The target is the U6 snRNA-associated Sm-like protein LSm5 from Saccharomycetaceae, or possibly one domain of it. LSm5 belongs to the family of small proteins that assemble into rings on RNA. The binder is an antibody Fv, made of a heavy-chain variable domain (HC) and a light-chain variable domain (LC). Everything reported here, structures and binding outcomes alike, was estimated by computer from predicted interfaces; nothing was measured in a laboratory.

Target, LSm5: MSLLPDVLPLEVIDKTIGQAVWIILQSQPNREFTGTLIGFDDFVNVIIEDAVEWGIDPNDDFKEIIIMEHHGRMLLSGNNIAMLVPGGKR

Starting binder, HC then LC: VH: EVQLVESGGGLVRPGRSLRLSCTVSGFPVVIAAMSWVRQAPGKGLEWISFIMIIFPGETKEYAASVKGRFTISRDDSKNIAYLQMNSLKTEDTAVYYCTRNDVTRERRRLTFLTDVWGQGTTVTVSS VL: DIQMTQSPSSLSASVGDRVTITCRTSQDIYNYLAWYQQKPGKAPKLLIFDASRLQTGVPSRFSGSGSGTVFTLTISSLQPEDFAAYYCQQGYNARGTFGQGTRLEIK

Predicted structure:
């Protein structure tokens, strides 16, 4: 018998399609992206529209820099998602 | 049109339990950050509970005044948020509001704005 | 929890007066502060978010300012419909604590 943590099913991500999302990858260091979720597959490879990759300002941990800005659709593949957070922009 | 409608309030004796429901329309509850806020008669607003997805899991928060007695949850198929209130005290007498939080990523963290309110449901706890 | 302290707790003013309500926080919350208006028997209504941004449909006589630990809500020319309670709330974290409120009475 395997013990599984209380995790939400992948179908929850379906409901986030079309929404702004914050994605953190398991890479070292963790890479962070924001954008609009367009789609995903069973391996949680995701398609993001208008993605922005964020980094930390080396002089202020509360200040961010943009590492990359991508117009159009971008596939995040080959990395496991550590977290996906649905969130709106103000 | 976004709408939150609370139900389940009423008169109950101390030590008993009550479950409040928040029926959500206009957005899927599963992708939202939801909170409960209460207001005792003649008093101010008190935040009491919060729930949101952080896939593959979720996070819940409780005010110290209710922690261990109240449980926030949701039913994604019915699009309802719940507040289970156990071991009710007279101090829990209040109007209970269901709220939605707008969530923004900024400075590598999440920030929150309570942007939608229900009209409230009244809970009275008395002997 | 982040403590939110409003002042004054209540005040009376006349139509046309300029009114200022202050909210102080127990720690730096940057600009993540919202102001709400609540009329008797009604749910609160969002007025100002991110300390100074006016919510759609809110009259321009309302304004907000401040950052860090001290914030103000100003009504530049008080109207009869502004009789209400006013609350600040921090949005810095998920435990969105409120100030104790300010009752504004119109003479």
């Amino acid at each position: 018998m395997s013990l599984l943590p209380d995790v939400l099913p992948l179908e929850v991500i379906d409901k986030t399609i079309g929404q702004a999302v914050w994605i953190i990858l398991q890479s070292q260091p963790n890479r962070e992206f924001t954008g609009t979720l367009i789609g995903f597959d069973d391996f949680v490879n995701v398609i993001i529209e208008d993605a922005v990759e964020w980094g930390i300002d080396p002089n202020d941990d509360f200040k961010e820099i943009i590492i990359m800005e991508h117009h159009g659709r971008m596939l995040l593949s080959g990395n496991n998602i550590a977290m996906l957070v649905p969130g709106g922009k103000r | 049109e976004v709408q939150l409608v609370e139900s389940g309030g009423g008169l109950v004796r101390p030590g008993r339990s009550l479950r409040l429901s928040c029926t959500v329309s206009g957005f899927p509850v599963v992708i939202a950050a939801m909170s409960w806020v209460r207001q005792a008669p003649g008093k101010g607003l008190e935040w009491i509970s919060f729930i949101m997805i952080i896939f593959p899991g979720e996070t819940k928060e409780y005010a110290a005044s209710v922690k261990g007695r109240f449980t926030i949850s949701r039913d994604d198929s019915k699009n309802i948020a719940y507040l289970q209130m156990n071991s009710l005290k007279t101090e829990d007498t209040a109007v209970y509001y269901c709220t939605r939080n707008d969530v923004t990523r900024e400075r590598r963290r999440l920030t929150f704005l309570t942007d939608v309110w229900g009209q409230g449901t009244t809970v009275t706890v008395s002997s | 929890d982040i403590q939110m302290t409003q002042s004054p707790s209540s005040l009376s003013a006349s139509v046309g007066d300029r009114v200022t309500i202050t909210c102080r926080t127990s720690q730096d919350i940057y600009n993540y502060l919202a102001w709400y208006q609540q009329k008797p028997g009604k749910a609160p209504k969002l007025l100002i978010f991110d300390a100074s941004r006016l919510q759609t449909g809110v009259p321009s006589r309302f304004s907000g300012s401040g950052s860090g630990t001290v914030f103000t809500l100003t009504i530049s020319s008080l109207q009869p419909e502004d009789f209400a309670a006013y609350y600040c709330q921090q949005g810095y974290n998920a435990r969105g604590t409120f100030g104790q409120g300010t009752r504004l009475e119109i003479k």

Residues are counted sequentially along each chain, not by an antibody numbering scheme.

The site on LSm5 had three parts. The first was greasy: helix residues Val12 and Ile13, with Lys15 at the edge, lay near strand residues Val44, Met83, Leu84 and Val85. The second was acidic and aromatic, with Glu32 and Glu64 close to Trp22, Trp54 and Ile56. The third was the C-terminal tail, Gly87 to Arg90, which ended in positive charge. In the starting model, CDR-H1 and CDR-H2 covered the greasy part with HC Val30, Ile31, Ile53, Ile54 and Phe55. CDR-H3 reached the other two: HC Arg105 and Arg108 faced the glutamates, while HC Asp102 and LC Asp50 paired with target Arg90. Each round below changed the best design so far, called the incumbent.

Round 1 tested p.Gly57Asn in HC. The mutant was more likely to bind, by the model, and became the incumbent. Position 57 is in CDR-H2, where the glycine had only grazed target Leu8. The asparagine made no steady contact of its own. Nearby, HC Ile31 and Ile53 now packed against Val12, and HC Phe55 reached Val44, while Ile31 gave up Thr16 and Gln19. The gain may therefore have come from a small resettling of the loops, though the contacts do not prove it.

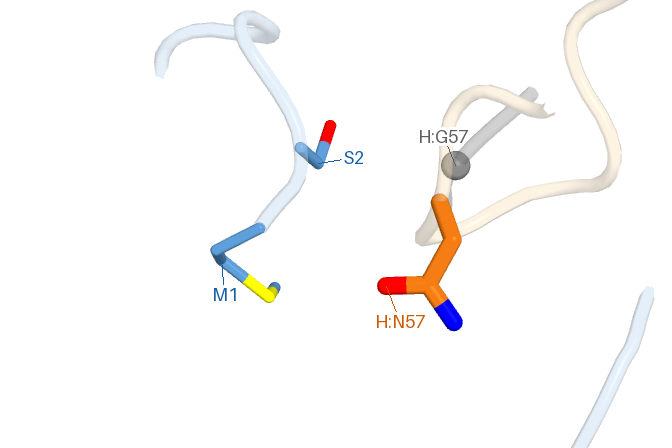
HC p.Gly57Asn near target Met1 and Ser2, with the old side chain in gray, the new one in orange and the target's residues in blue. In every panel, a dashed line is a polar contact in that particular model; a bond that most other predictions lack is treated as absent in the text.

Round 2 tested p.Ile31Arg/p.Pro56Gln/p.Arg105Leu/p.Arg107Ser in HC. By the model this design was far less likely to bind, and the incumbent stayed. In the incumbent, Ile31 in CDR-H1 lay on Val12, Lys15 and Pro86. In CDR-H3, Arg105 packed on Trp22, Thr34 and Trp54 and formed salt bridges with Glu32 and Glu64. Pro56 and Arg107 made only light contacts. The mutant could not be placed dependably, so its new contacts are unknown. Leucine cannot pair with the two glutamates, which probably hurt, but four changes came together and none can be singled out.

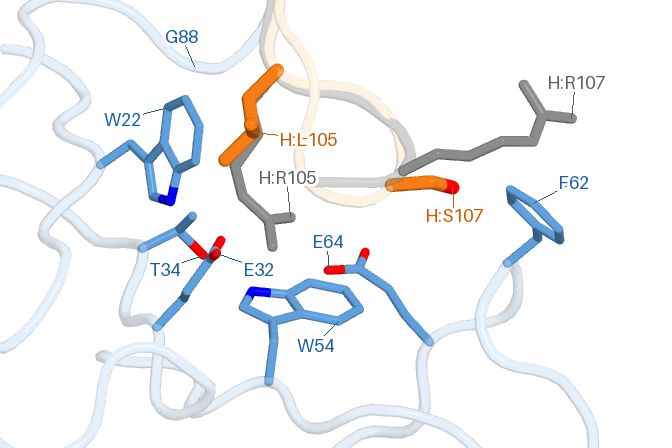
HC p.Arg105Leu and p.Arg107Ser, laid onto the earlier design's pose, near target Trp22, Glu32, Trp54 and Glu64.

Round 3 tested p.Ile54Met/p.Pro56Ala in HC, both in CDR-H2. The pair was far less likely to bind, by the model, and was dropped. Ile54 had packed on target Met83, and Pro56 had lightly touched Ala82. Once again the mutant had no trustworthy placement. Both replacements are nonpolar, so lost greasiness is a poor explanation, and the contacts do not show which change mattered.

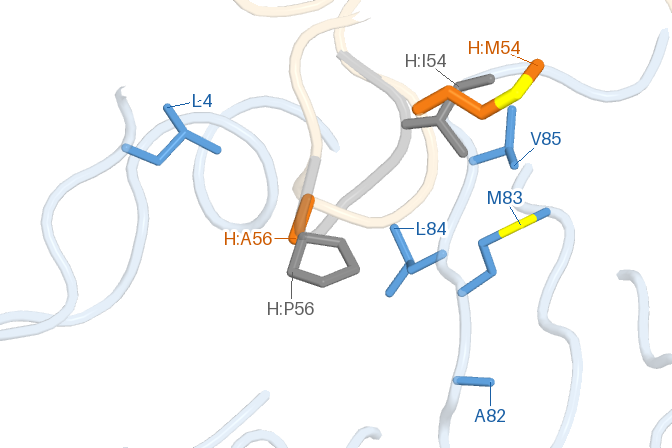
HC p.Ile54Met and p.Pro56Ala, laid onto the earlier design's pose, near target Ala82, Met83 and Val85.

Round 4 tested p.Val30Thr/p.Arg108Lys in HC. The model judged the double mutant less likely to bind, so the incumbent was kept. In CDR-H1, Val30 had packed on Glu11, Val12 and Lys15; threonine kept the last two. In CDR-H3, Arg108 had formed salt bridges with Glu32 and Glu64 and a side-chain hydrogen bond to the backbone of Asn30. Lysine held on to Glu32 and Ile56 but lost Glu64 and Asn30. The thinner contacts at both positions fit the decline, without dividing the blame.

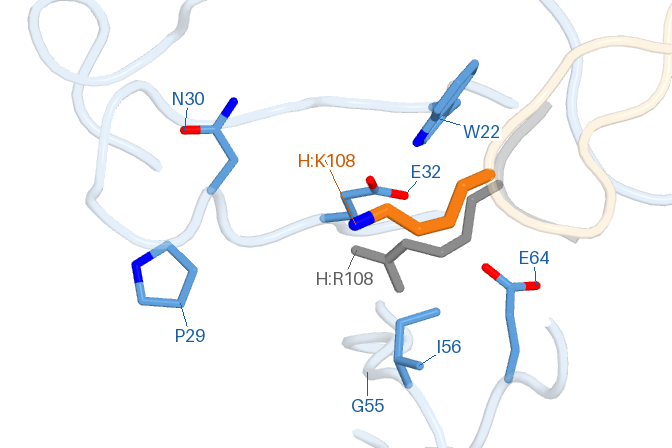
HC p.Arg108Lys near target Asn30, Glu32, Ile56 and Glu64.

Round 5 tested p.Ile31Val/p.Phe55Asn/p.Pro56Glu/p.Arg107Lys in HC. This combination was far less likely to bind, by the model, and the incumbent stood. Phe55, in CDR-H2, had been buried among Leu10, Val12, Ile13, Val44 and Leu84, with a backbone-to-backbone hydrogen bond to Leu84. The other three positions had the contacts already described. No reliable pose emerged for the mutant. Polar asparagine is a poor match for so greasy a pocket, which is a likely contributor, though not an isolated one.

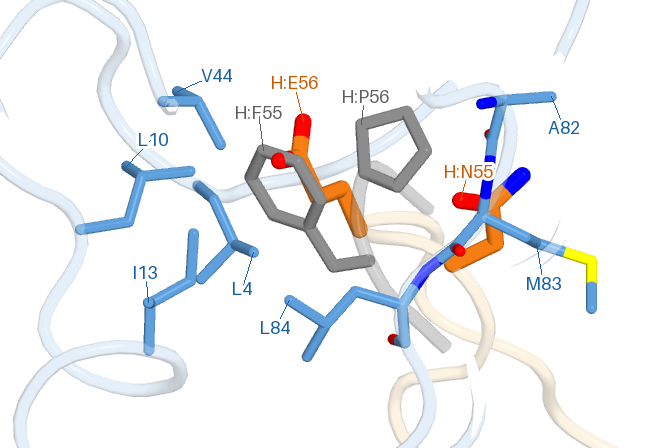
HC p.Phe55Asn and p.Pro56Glu, laid onto the earlier design's pose, near target Leu10, Ile13, Val44 and Leu84.

Round 6 tested p.Ile31Thr/p.Leu113Asn in HC. By the model the result was less likely to bind, and it was not carried forward. Thr31 moved from Val12 and Pro86 to Thr16, keeping Lys15. Leu113, late in CDR-H3, had packed on target Arg90, and asparagine only brushed it. HC Phe55 also lost Val12 and Val44, although HC Pro56 gained a backbone-to-backbone bond with Leu8. Swapping two greasy side chains for polar ones probably loosened the fit, but the two effects cannot be separated.

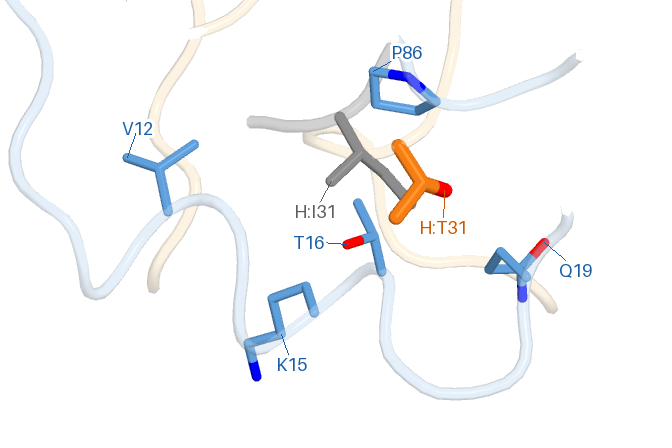
HC p.Ile31Thr near target Val12, Lys15, Thr16 and Pro86.

Round 7 tested p.Arg108Ser in HC, on its own. The model found it about as likely to bind as the incumbent, which kept its place along with Arg108. The change in contacts was large: the salt bridges to Glu32 and Glu64, the bond to Asn30 and the packing on Ile56 all went, leaving one hydrogen bond from Ser108 to Glu32. An arginine with many contacts can evidently add little to the overall prediction. The contacts do not say what made up for the loss.

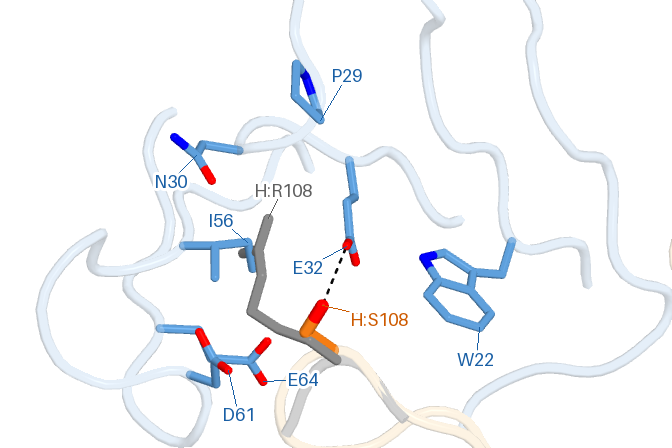
HC p.Arg108Ser near target Asn30, Glu32, Ile56 and Glu64.

Round 8 tested p.Pro28Leu/p.Asn57Ser in HC. This pair was less likely to bind, by the model, and the incumbent remained. Pro28, in CDR-H1, had packed on target Lys15; leucine made no steady contact there. Ser57 grazed Leu3 and Leu8, where Asn57 had touched nothing steadily. HC Ile31 exchanged Val12 for Gln19. Losing greasy contact with Val12 may have cost something, but either mutation could lie behind it.

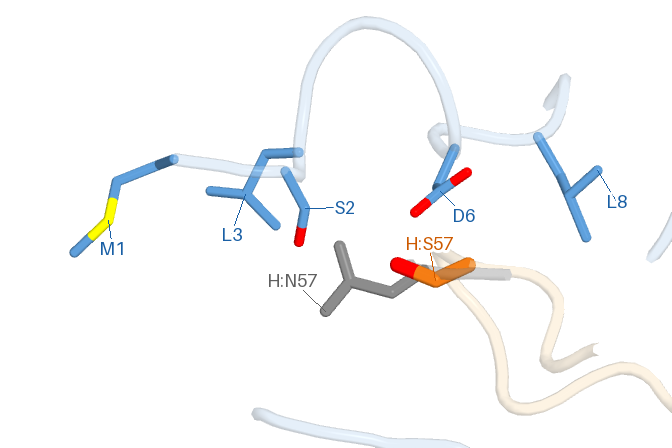
HC p.Asn57Ser near target Leu3, Asp6 and Leu8.

Round 9 tested p.Arg107Gly in HC. The mutant was less likely to bind, by the model, and was set aside. Arg107, in CDR-H3, had only light contact with Phe62 and Glu64, and the glycine grazed those and several neighbors. The larger change was next door, where HC Arg108 lost its salt bridge to Glu32 and its bond to Asn30, gaining a backbone-to-backbone bond with Asp61. Glycine makes a chain more flexible, so the loop may have been less well held.

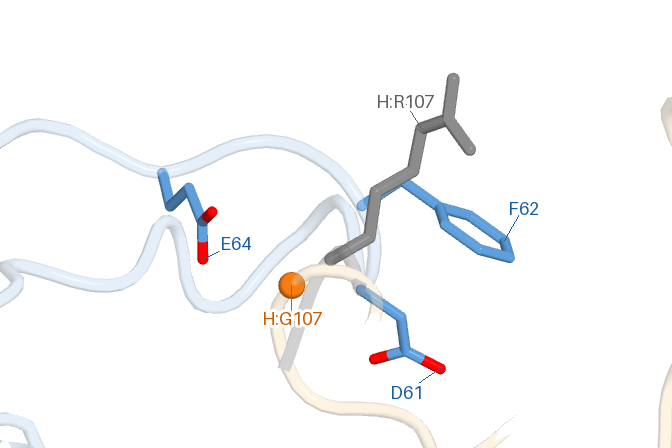
HC p.Arg107Gly near target Asp61, Phe62 and Glu64.

Round 10 tested p.Leu110Arg in HC. Binding became less likely, by the model, and the incumbent was retained. Leu110, in CDR-H3, had packed on target Trp22 and Val85. The arginine still lay on Trp22 but lost Val85. A charged side chain is a weak partner for valine, which probably explains at least part of the drop.

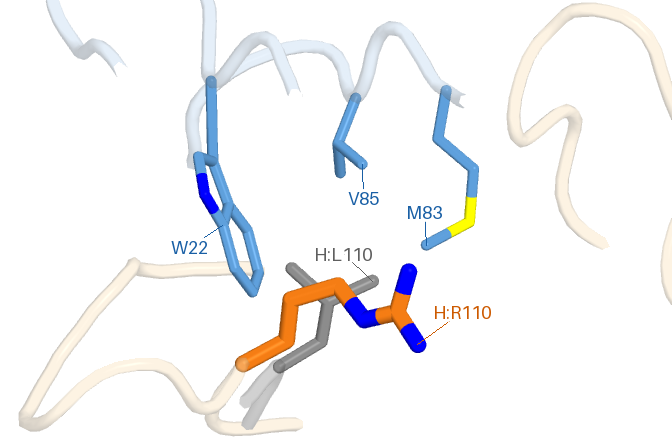
HC p.Leu110Arg near target Trp22, Met83 and Val85.

Round 11 tested p.Ile54Val/p.Arg108Met/p.Arg109Met in HC with p.Asp50Leu in LC. The model rated this set far less likely to bind, and the incumbent stayed. LC Asp50, in CDR-L2, had formed a salt bridge with target Arg90, and HC Arg108 had its bridges to Glu32 and Glu64. HC Ile54 packed on Met83, and HC Arg109 barely met Trp22. The mutant had no dependable pose. Three of the four changes removed a charge, two of them from salt bridges; that may have mattered, but nothing here isolates a cause.

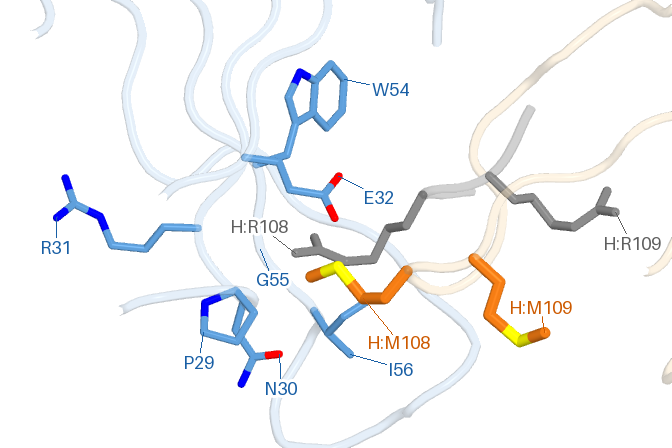
HC p.Arg108Met and p.Arg109Met near target Asn30, Glu32, Trp54 and Ile56.

Round 12 tested p.Val30Ile/p.Val103Tyr in HC. The double mutant was more likely to bind, by the model, and became the incumbent. Ile30 kept all of valine's contacts with Glu11, Val12 and Lys15. In CDR-H3, Val103 had only skimmed the tail at Gly87, Gly88 and Lys89. Tyr103 packed on Pro86, Gly87 and Gly88, and its side chain hydrogen-bonded to the backbone of Pro86. A larger side chain able to both pack and hydrogen-bond suits this tail, so tyrosine is the likelier source of the gain, though it was not tested alone.

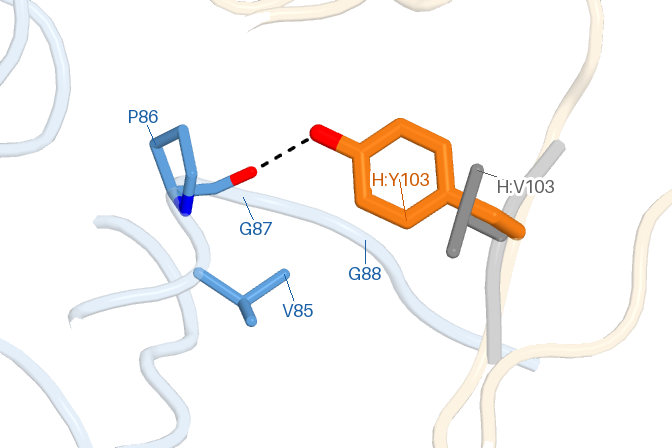
HC p.Val103Tyr near target Val85, Pro86, Gly87 and Gly88.

Round 13 tested p.Phe55Leu/p.Thr59Lys/p.Thr104Pro/p.Arg108Lys in HC. By the model it was far less likely to bind, and the incumbent held. Phe55 now packed on Pro9, Val12, Ile13, Val44 and Leu84. Thr59, in CDR-H2, had no steady contact, and Thr104, in CDR-H3, only brushed Arg90. Arg108 still bridged both glutamates. The mutant's placement was unreliable. Leucine is greasy but lacks the aromatic ring, so a less filled pocket is one possible reason among four changes.

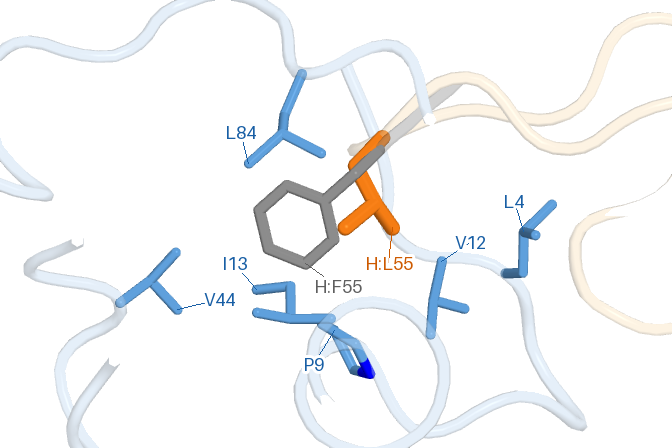
HC p.Phe55Leu near target Pro9, Val12, Ile13, Val44 and Leu84.

Round 14 tested p.Pro28Asp/p.Phe55Tyr/p.Arg108Ser/p.Thr111His in HC. The model found this design more likely to bind, and it became the incumbent. Asp28 still packed on Lys15, now with an opposite charge. Tyr55 kept every contact of Phe55, including the backbone bond to Leu84. Ser108 again swapped the salt bridges for a hydrogen bond to Glu32, and His111 lost threonine's bond to Arg90. Elsewhere, HC Arg107 packed on Phe62 and its backbone bonded to Glu64, while LC Tyr30 bonded to Asp61. These new contacts may explain the gain, but no single mutation can claim it.

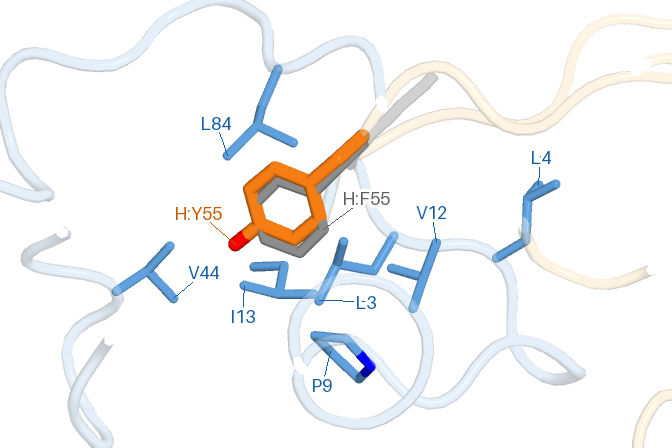
HC p.Phe55Tyr near target Pro9, Val12, Ile13, Val44 and Leu84.

Round 15 tested p.Ile53Pro in HC. The mutant was far less likely to bind, by the model, and the incumbent stayed. Ile53, in CDR-H2, had packed on target Val12. No dependable pose was found with proline. Because proline restricts the backbone, it may have disturbed the loop that also carries Ile54 and Tyr55.

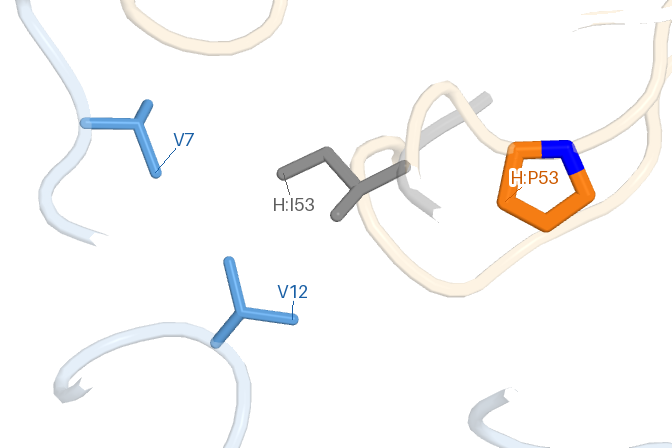
HC p.Ile53Pro near target Val7 and Val12.

Round 16 tested p.Arg109Thr in HC. Binding was far less likely, by the model, and the mutation was rejected. Both arginine and threonine merely grazed Trp22, so direct contact does not account for so large a drop. The losses were at neighbors in CDR-H3: HC Arg105 lost its salt bridge to Glu64, and HC Arg107 lost Phe62 and its backbone bond to Glu64. Arg109 may help hold the loop in shape.

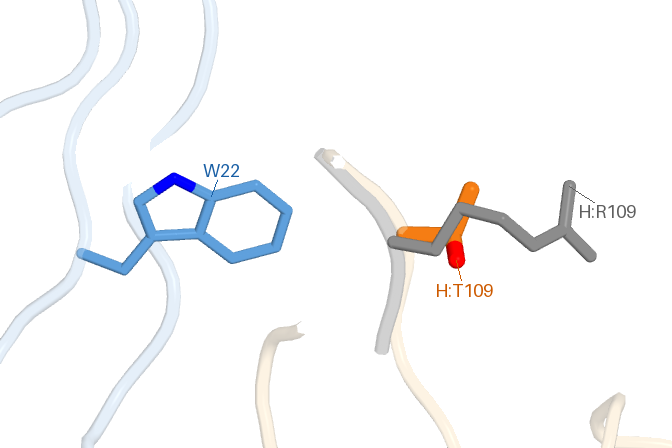
HC p.Arg109Thr near target Trp22.

Round 17 tested p.Tyr55His/p.Tyr103Lys in HC. The model made the pair far less likely to bind, and the incumbent was kept. Tyr55 filled the pocket between Pro9 and Leu84. Tyr103 packed on Gly87 and Gly88, with its side chain bonded to the backbone of Pro86 and its own backbone bonded to that of Lys89. The mutant had no reliable pose. Lysine brings positive charge toward a tail that already holds Lys89 and Arg90, a plausible but unisolated cause.

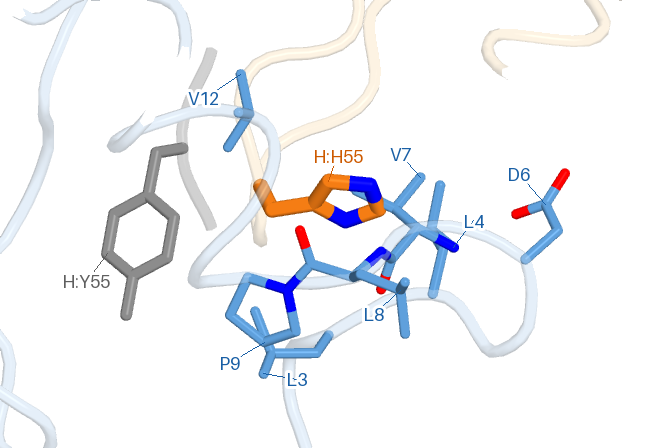
HC p.Tyr55His, laid onto the earlier design's pose, near target Leu8, Pro9 and Val12.

Round 18 tested p.Thr104Arg/p.Arg105Lys in HC. This version was far less likely to bind, by the model, and the incumbent was unchanged. Thr104 had packed on target Arg90; Arg104 did too, but with like charges close together. Lys105 kept Trp22 and both salt bridges while losing Thr34 and Trp54. HC Arg107 lost Phe62, and LC Tyr30 lost Asp61. Repulsion at Arg90 and reduced packing by lysine both fit the result.

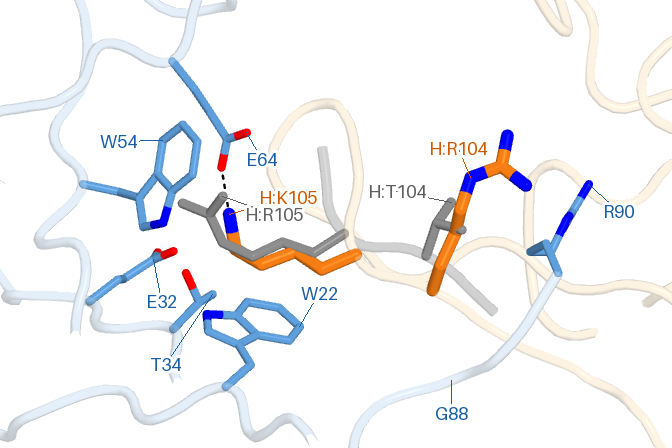
HC p.Thr104Arg and p.Arg105Lys near target Trp22, Glu32, Trp54, Glu64 and Arg90.

The best design overall was the one from round 14. It carried p.Pro28Asp/p.Val30Ile/p.Phe55Tyr/p.Gly57Asn/p.Val103Tyr/p.Arg108Ser/p.Thr111His in HC, with LC unchanged. By the model it was far more likely to bind than the starting design, though its predicted interface earned only moderate confidence.

Final binder, HC then LC: VH: EVQLVESGGGLVRPGRSLRLSCTVSGFDVIIAAMSWVRQAPGKGLEWISFIMIIYPNETKEYAASVKGRFTISRDDSKNIAYLQMNSLKTEDTAVYYCTRNDYTRERSRLHFLTDVWGQGTTVTVSS VL: DIQMTQSPSSLSASVGDRVTITCRTSQDIYNYLAWYQQKPGKAPKLLIFDASRLQTGVPSRFSGSGSGTVFTLTISSLQPEDFAAYYCQQGYNARGTFGQGTRLEIK

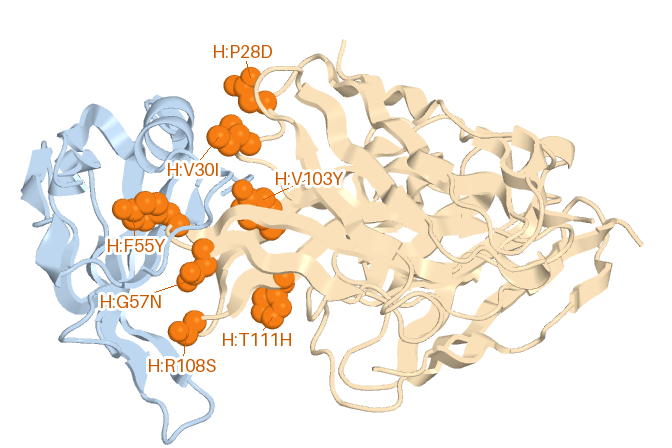
The whole final complex, with the target in pale blue, the binder in pale orange and the side chains that differ from the start as orange spheres.

What the predictions favor for this target begins with a greasy, well-shaped surface from CDR-H1 and CDR-H2. HC 30, 31, 53 and 54 carried isoleucine in the best design, against Val12, Lys15, Pro86, Met83 and Val85. Proline at 53 failed badly on its own. Polar or charged residues at 31 appeared only in losing combinations, but so did valine, so the advice there is simply to keep isoleucine. HC 55 wants a large aromatic: phenylalanine and tyrosine both served, while asparagine, leucine and histidine all came with large losses in mixed sets.

In CDR-H3, HC Arg105 suits the pocket formed by Trp22, Trp54, Glu32 and Glu64, and even lysine was part of a large loss. HC 108 is more forgiving, since serine alone matched arginine. HC 110 should stay greasy, and HC Arg107 and Arg109 are best left alone, the latter despite its slight contact. Near the C-terminal tail, tyrosine at HC 103 looks favorable, and added positive charge at 103 or 104 is best avoided. Asparagine at HC 57 helped by itself, a reminder that a residue without steady contacts can still matter. Where mutations were tested only together, these preferences remain tentative.